Variants of a minibinder against a bacterial methyltransferase DNA binding domain protein

The target was a bacterial methylated-DNA-[protein]-cysteine S-methyltransferase DNA binding domain-containing protein.

Target sequence: MPDSPYPLTGDAAARAVRNVVLLVPPGSVLSYGDVAELAGLSSARLAARIMSRGLAGDDVAWWRIVRADGSLPDHLQIAAREHYVNEGTPLKDTDAHLVQVAMSAARWDDPPDDFAVPAG

Starting binder sequence: SKEEQEELIEILKKQFERFLPESSEDQKLEYIKQAAELMRREGVPEETVQEVVQYMLTLMVSHLANQ

Predicted structure:
């Protein structure tokens, strides 16, 4: 049953998220909503769950996938800070977070149109 | 600078306080370790690092007792 008009679930969703994350270049980010759209998922929440549970793999650049406001969950921000400095990721000045990505400058705005994971 | 170090410490404390209710014991302990490492890298004196770590550990224990 390879083809489905419905959003991906389970292992296929995790593989799709992985494929998207692997392509985000250093210094750029996507939101969880962006990943869900590109990977064909039903929701940003599913993308976030896949990322937080490590289902896309231990070797992906998890810091390049953030909330729409440019933040990560608080417990990830220390590790992410070093990555953003090393990659030159544009950051906001903020007192609310240790790091917050400047989405207007850092959002990867030209992913391939045909990247979306096939249905199924 | 000393002012930058104080700002860093304040942000780390506020961040820990924010995620404390929503996090596992392992997440809390890993954050404390990472916070200590970051403070040392930024030149925060060891006495101050230990005070912040102890503050976070105390909050963690107090939160657990109130569960």
């Amino acid at each position: 049953m390879p083809d489905s008009p419905y959003p991906l679930t389970g292992d296929a969703a995790a593989r799709a998220v992985r494929n998207v994350v692997l392509l985000v270049p250093p210094g750029s980010v996507l939101s969880y909503g962006d990943v869900a759209e590109l990977a064909g998922l039903s929701s940003a929440r599913l993308a976030a769950r896949i990322m937080s549970r490590g289902l896309a793999g231990d070797d992906v650049a998890w810091w390049r996938i953030v909330r729409a406001d440019g933040s990560l969950p608080d417990h990830l921000q220390i590790a992410a800070r070093e990555h953003y400095v090393n990659e030159g990721t544009p950051l906001k000045d903020t007192d609310a977070h240790l790091v917050q990505v400047a989405m207007s400058a850092a959002r990867w705005d030209d992913p391939p149109d045909d990247f979306a994971v096939p249905a199924g | 600078s000393k002012e930058e170090q104080e700002e860093l410490i304040e942000i780390l404390k506020k961040q820990f306080e924010r995620f404390l209710p929503e996090s596992s014991e392992d997440q809390k302990l890993e954050y404390i370790k990472q916070a200590a490492e970051l403070m040392r890298r930024e030149g925060v004196p060891e006495e101050t690092v230990q005070e912040v770590v102890q503050y976070m550990l105390t909050l963690m224990v107090s939160h657990l007792a109130n569960q």

All structures and effects on binding described here were computational predictions, and none was measured.

With E7R and S23N, predicted binding came out stronger than for the starting design. Neither original residue had steadily touched the target. R7, in binder helix 1, formed salt bridges with target D93 and D95 and hydrogen-bonded to the T94 backbone, while binder loop residue N23 hydrogen-bonded to target H75. Either change could have contributed, and both were carried forward.

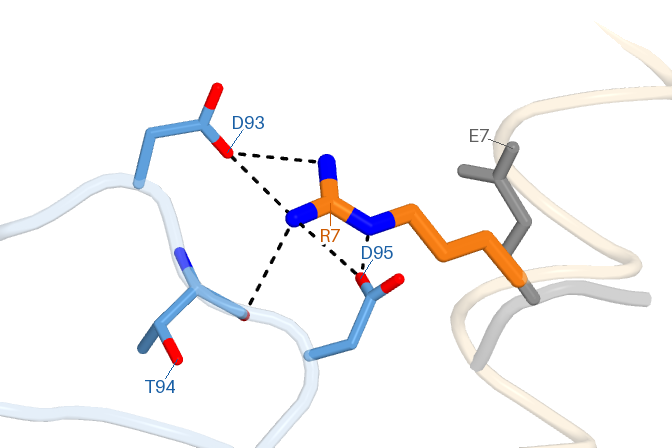
E7R near target D93, T94 and D95, with the old side chain gray, the new one orange and target residues blue. Each close-up shows one of several predicted models, with close polar atoms joined by dashes; the description keeps to bonds found in a majority of the models.

If tested, R18K was expected to fall far behind the best design so far. In helix 1, R18 had paired with target D74 and hydrogen-bonded to the backbone of target A96; the mutant could not be placed reliably. Lysine kept the charge but probably could not serve both partners as the broader guanidinium group had.

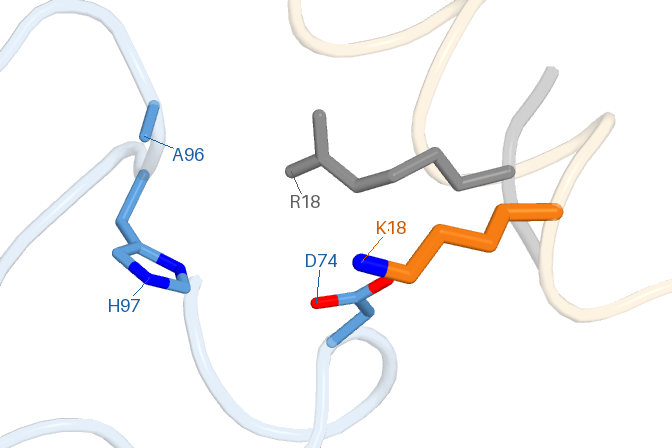
R18K beside target D74, A96 and H97.

Recognition of the target was predicted to deteriorate sharply should I11R be made. I11, in helix 1, had rested against target D95 and L98. Arginine bonded to D95 and the target T94 backbone, but both it and binder L38 lost touch with L98, suggesting that polar contacts could not replace this hydrophobic packing.

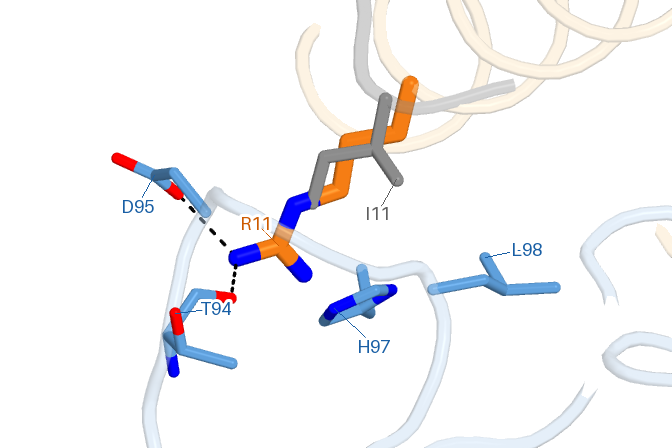
I11R with target T94, D95, H97 and L98.

R7H with E42Q was called a loser for predicted binding. The salt bridges from R7 to target D93 and D95, and from E42 in helix 2 to target R81, gave way to glancing contacts, and binder I11 slipped off D95. Each change removed a complementary charge, so either could have been responsible.

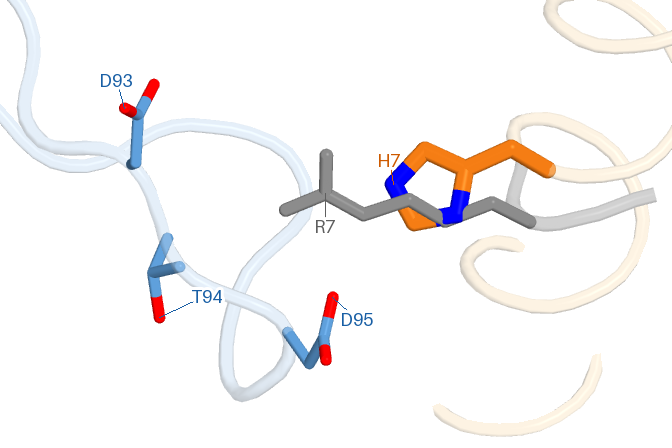
R7H beside target D93, T94 and D95.

Put simply, R41K made the modelled binder stick more tightly. R41, in helix 2, had paired with target E82 in the starting design but lay near the like charge of target R81 in the best design so far. K41 only grazed E82, and binder Y31 gained contact with target H75. Reduced repulsion may have explained the gain, and K41 was kept.

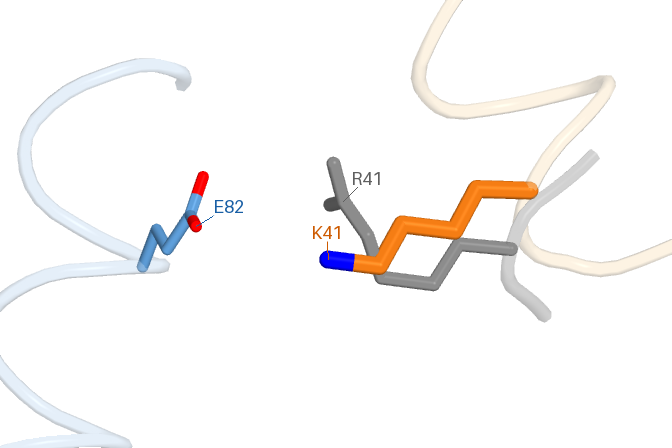
R41K next to target E82.

With R7M and L12A, computed binding was weaker than for the best design so far. The changes removed the salt bridges of R7 and the helix 1 leucine that had covered target I78 and L98. The binder shifted to another pose, with M7 against target R15 and A16 and its A12 brushing target L23, perhaps because the original site had lost two supports.

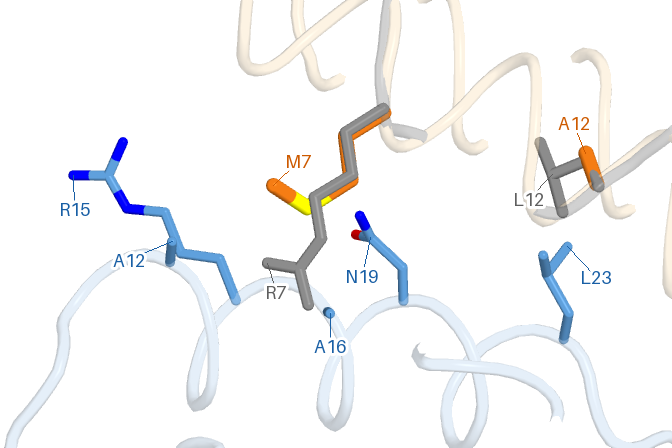
R7M and L12A near target R15, A16 and L23, with the earlier binder superimposed on the mutant's pose.

If tested, I11D with L12Y was expected to trail the best design so far by a wide margin. The original pair had together contacted target I78, D95 and L98, whereas the mutant had no dependable pose. A carboxylate near acidic D95 and a bulky ring in place of leucine were both plausible causes.

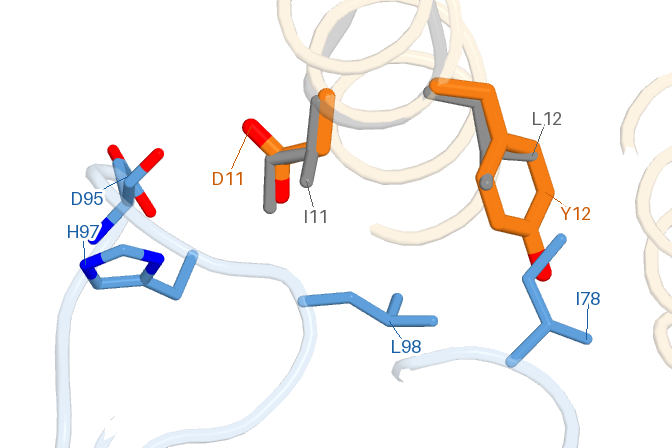
I11D and L12Y overlaid on the earlier pose, with target I78, D95, H97 and L98.

Should Q15I and Q34K be made together, recognition was predicted to decline. Q15, in helix 1, had lain against target D74 and hydrogen-bonded to Q77, and Q34, in helix 2, had touched target I78. In an altered pose, I15 met target L38 and W108, while K34 found no steady partner. Isoleucine's lack of a hydrogen-bonding group may have contributed.

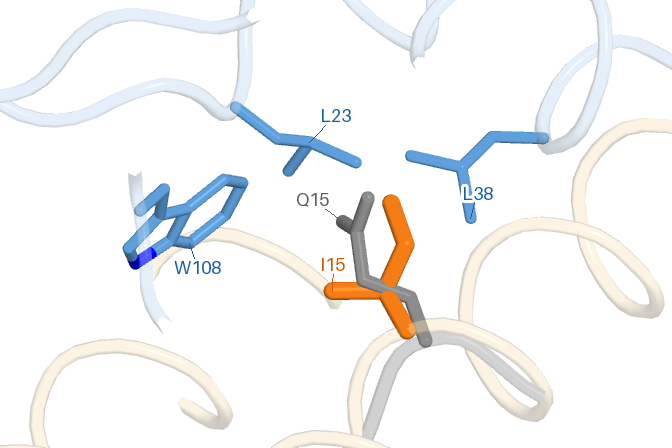
Q15I near target L23, L38 and W108, with the earlier binder superimposed on the mutant's pose.

The computed call on I11L with Y31F was a heavy loss for binding. I11 had contacted target D95 and L98, and Y31, in helix 2, had leaned on target H75 and I78. Although the changes only moved a branch and removed a hydroxyl, no reliable complex emerged, and the earlier contacts did not explain why.

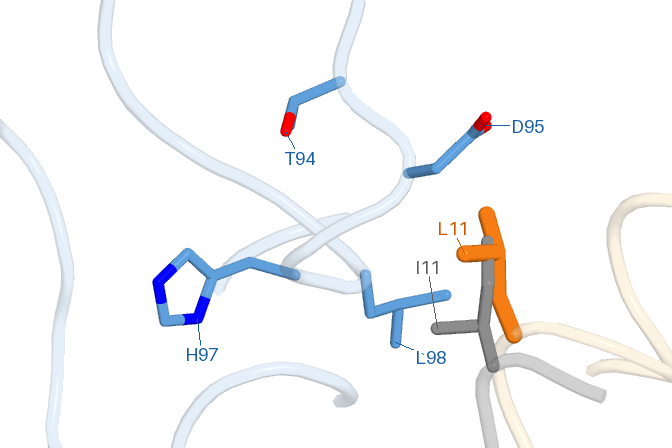
I11L among target T94, D95, H97 and L98.

In short, Y31M was predicted to make the binder stick far less tightly. With the ring that had lain against target H75 and I78 gone, the binder's placement became uncertain. Flexible methionine probably could not reproduce tyrosine's broad face, although the preceding mutant left open whether a ring alone would suffice.

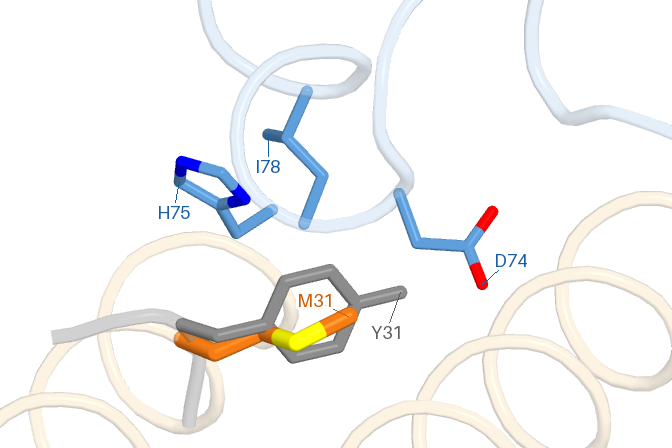
Y31M beside target D74, H75 and I78.

With Q15I and R18K, predicted binding came out far weaker than for the best design so far. The original residues had supplied polar contacts to target D74, Q77 and A96, and no trustworthy pose remained without them. R18K alone had behaved similarly, so the share due to Q15I could not be judged.

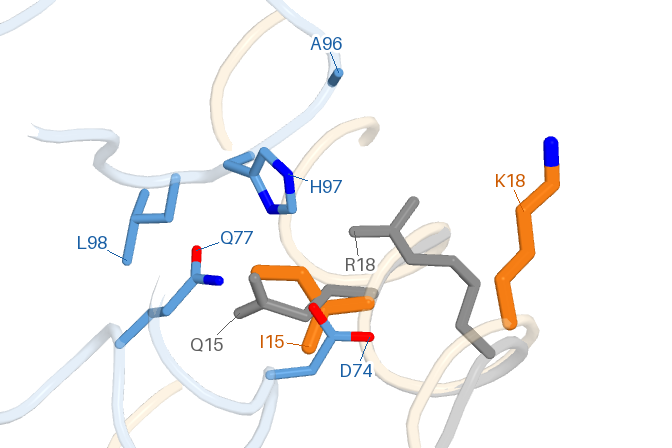
Q15I and R18K overlaid on the earlier pose, near target D74, Q77 and A96.

If tested, F19I with Q27T was expected to finish far ahead of the best design so far. Like their predecessors, I19 in helix 1 sat against target D74 and H75, and T27 in helix 2 against H75. However, binder Q15 gained a hydrogen bond to D74, and binder R18 now also packed against it. The smaller, β-branched side chains may have let the binder settle closer. Both changes were carried forward.

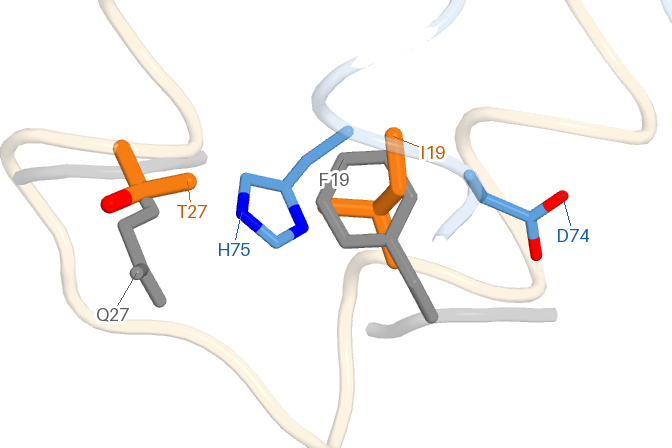
F19I and Q27T with target D74 and H75.

Recognition was predicted to worsen greatly should L12V and I19R be made. The binder adopted a different pose, in which position 12 exchanged target I78 and L98 for target L23, and R19 merely skimmed target V24, P25 and L30. Valine may have been too short for the original patch, or arginine too long for the space beside target D74 and H75.

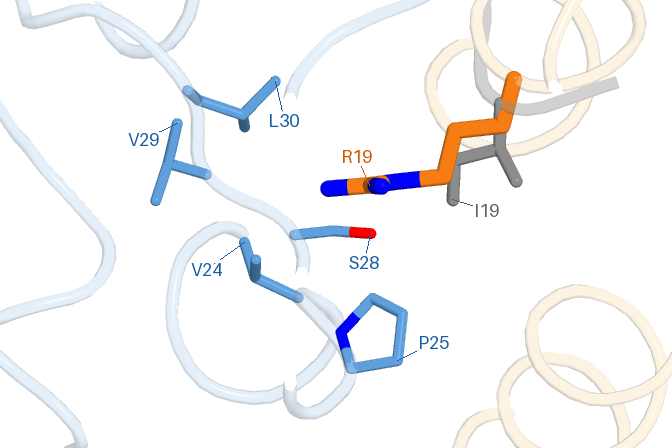
I19R near target V24, P25 and L30, with the earlier binder superimposed on the mutant's pose.

Q34D with L38P was judged a loser for modelled binding, by a large margin. D34 still touched target I78, but P38 kept only a faint contact with target R81, where leucine had reached I78, R81 and L98. The salt bridges from binder R7 to target D93 and from binder E42 to R81 also disappeared. Proline probably distorted helix 2 as well as removing hydrophobic surface.

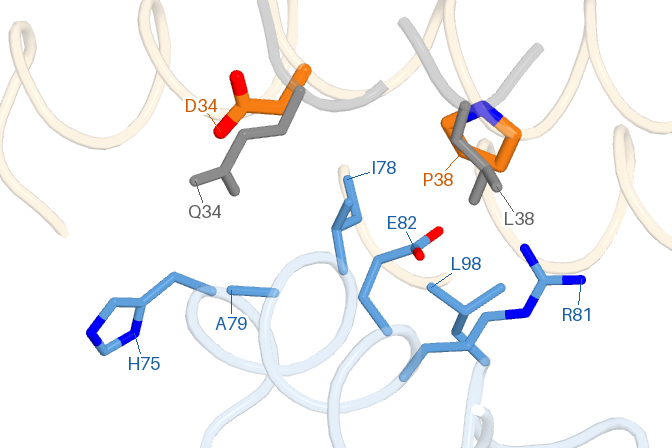
Q34D and L38P near target I78, R81 and L98.

Put plainly, R18V with I19Y made the binder's predicted grip much looser. The contacts of R18 and I19 with target D74, H75 and A96 gave way to an ill-defined pose. Valine could form neither of arginine's polar bonds, and tyrosine restored aromatic bulk at position 19, so both changes may have hurt.

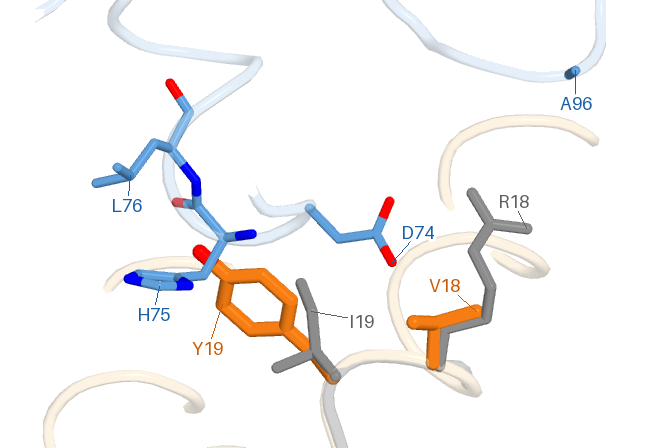
R18V and I19Y overlaid on the earlier pose, with target D74, H75, L76 and A96.

With R7Y, computed binding came out weaker than for the best design so far. Tyrosine hydrogen-bonded to the target T94 backbone but gave up the salt bridges to D93 and D95. Binder I11 gained contact with target H97, while binder Q15 lost its bond to target D74 and binder L38 left target L98. This single change suggested that the target's acidic loop preferred a positive partner.

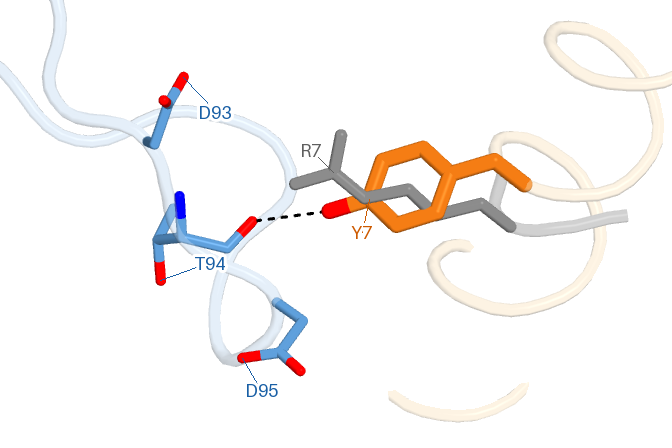
R7Y beside target D93, T94 and D95.

If tested, R18K with N23V was expected to land far behind the best design so far. K18 retained the salt bridge to target D74 but not the bond to the A96 backbone, and V23 touched target H75 without hydrogen-bonding. Binder R7, I11 and L12 also lost contacts. Together with R18K alone, this implied that charge was insufficient at position 18.

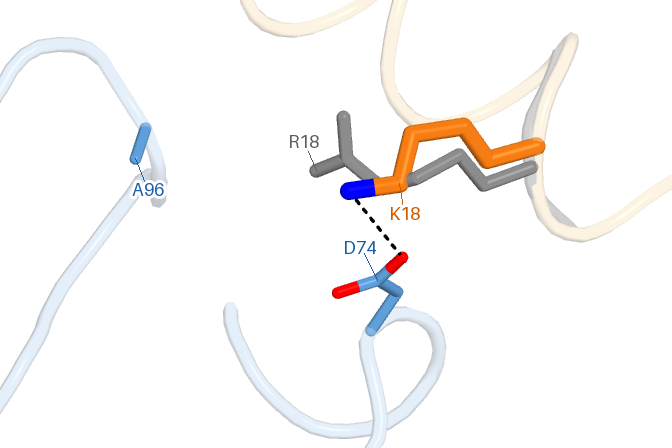
R18K with target D74 and A96.

The best design overall carried E7R, F19I, S23N, Q27T and R41K. It was predicted to bind far better than the starting design, through a confidently modelled interface.

Final binder sequence: SKEEQERLIEILKKQFERILPENSEDTKLEYIKQAAELMRKEGVPEETVQEVVQYMLTLMVSHLANQ

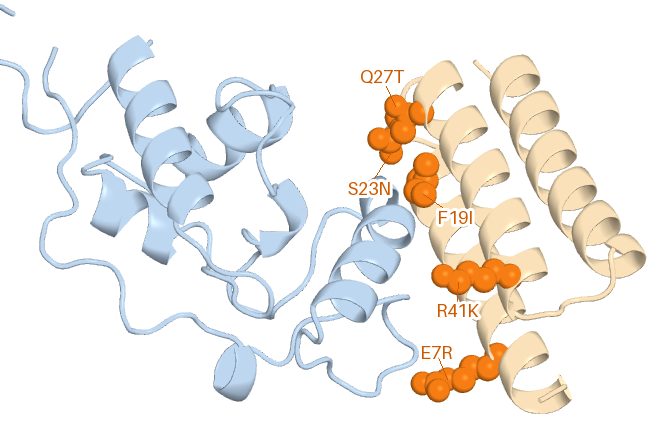
The whole final complex, with the target pale blue, the binder pale orange and side chains differing from the start as orange spheres.

The predictions favored a hydrophobic center, with binder I11, L12, Y31 and L38 covering target I78 and L98, and binder Q34 alongside. Around target D74, H75 and Q77, they favored hydrogen-bonding amides at binder positions 15 and 23, compact isoleucine and threonine as a pair at 19 and 27, and especially arginine at 18, which reached both D74 and the target A96 backbone. Complementary charges completed the interface, with binder R7 facing target D93 and D95, binder K41 bridging to target E82, and binder E42 to target R81. The predictions disfavored replacing R18 or Y31, placing a charge at 11, and removing the positive charge at 7. Less certainly, since these changes came only in pairs, they also argued against resizing L12, isoleucine at 15, large side chains at 19 and proline within helix 2.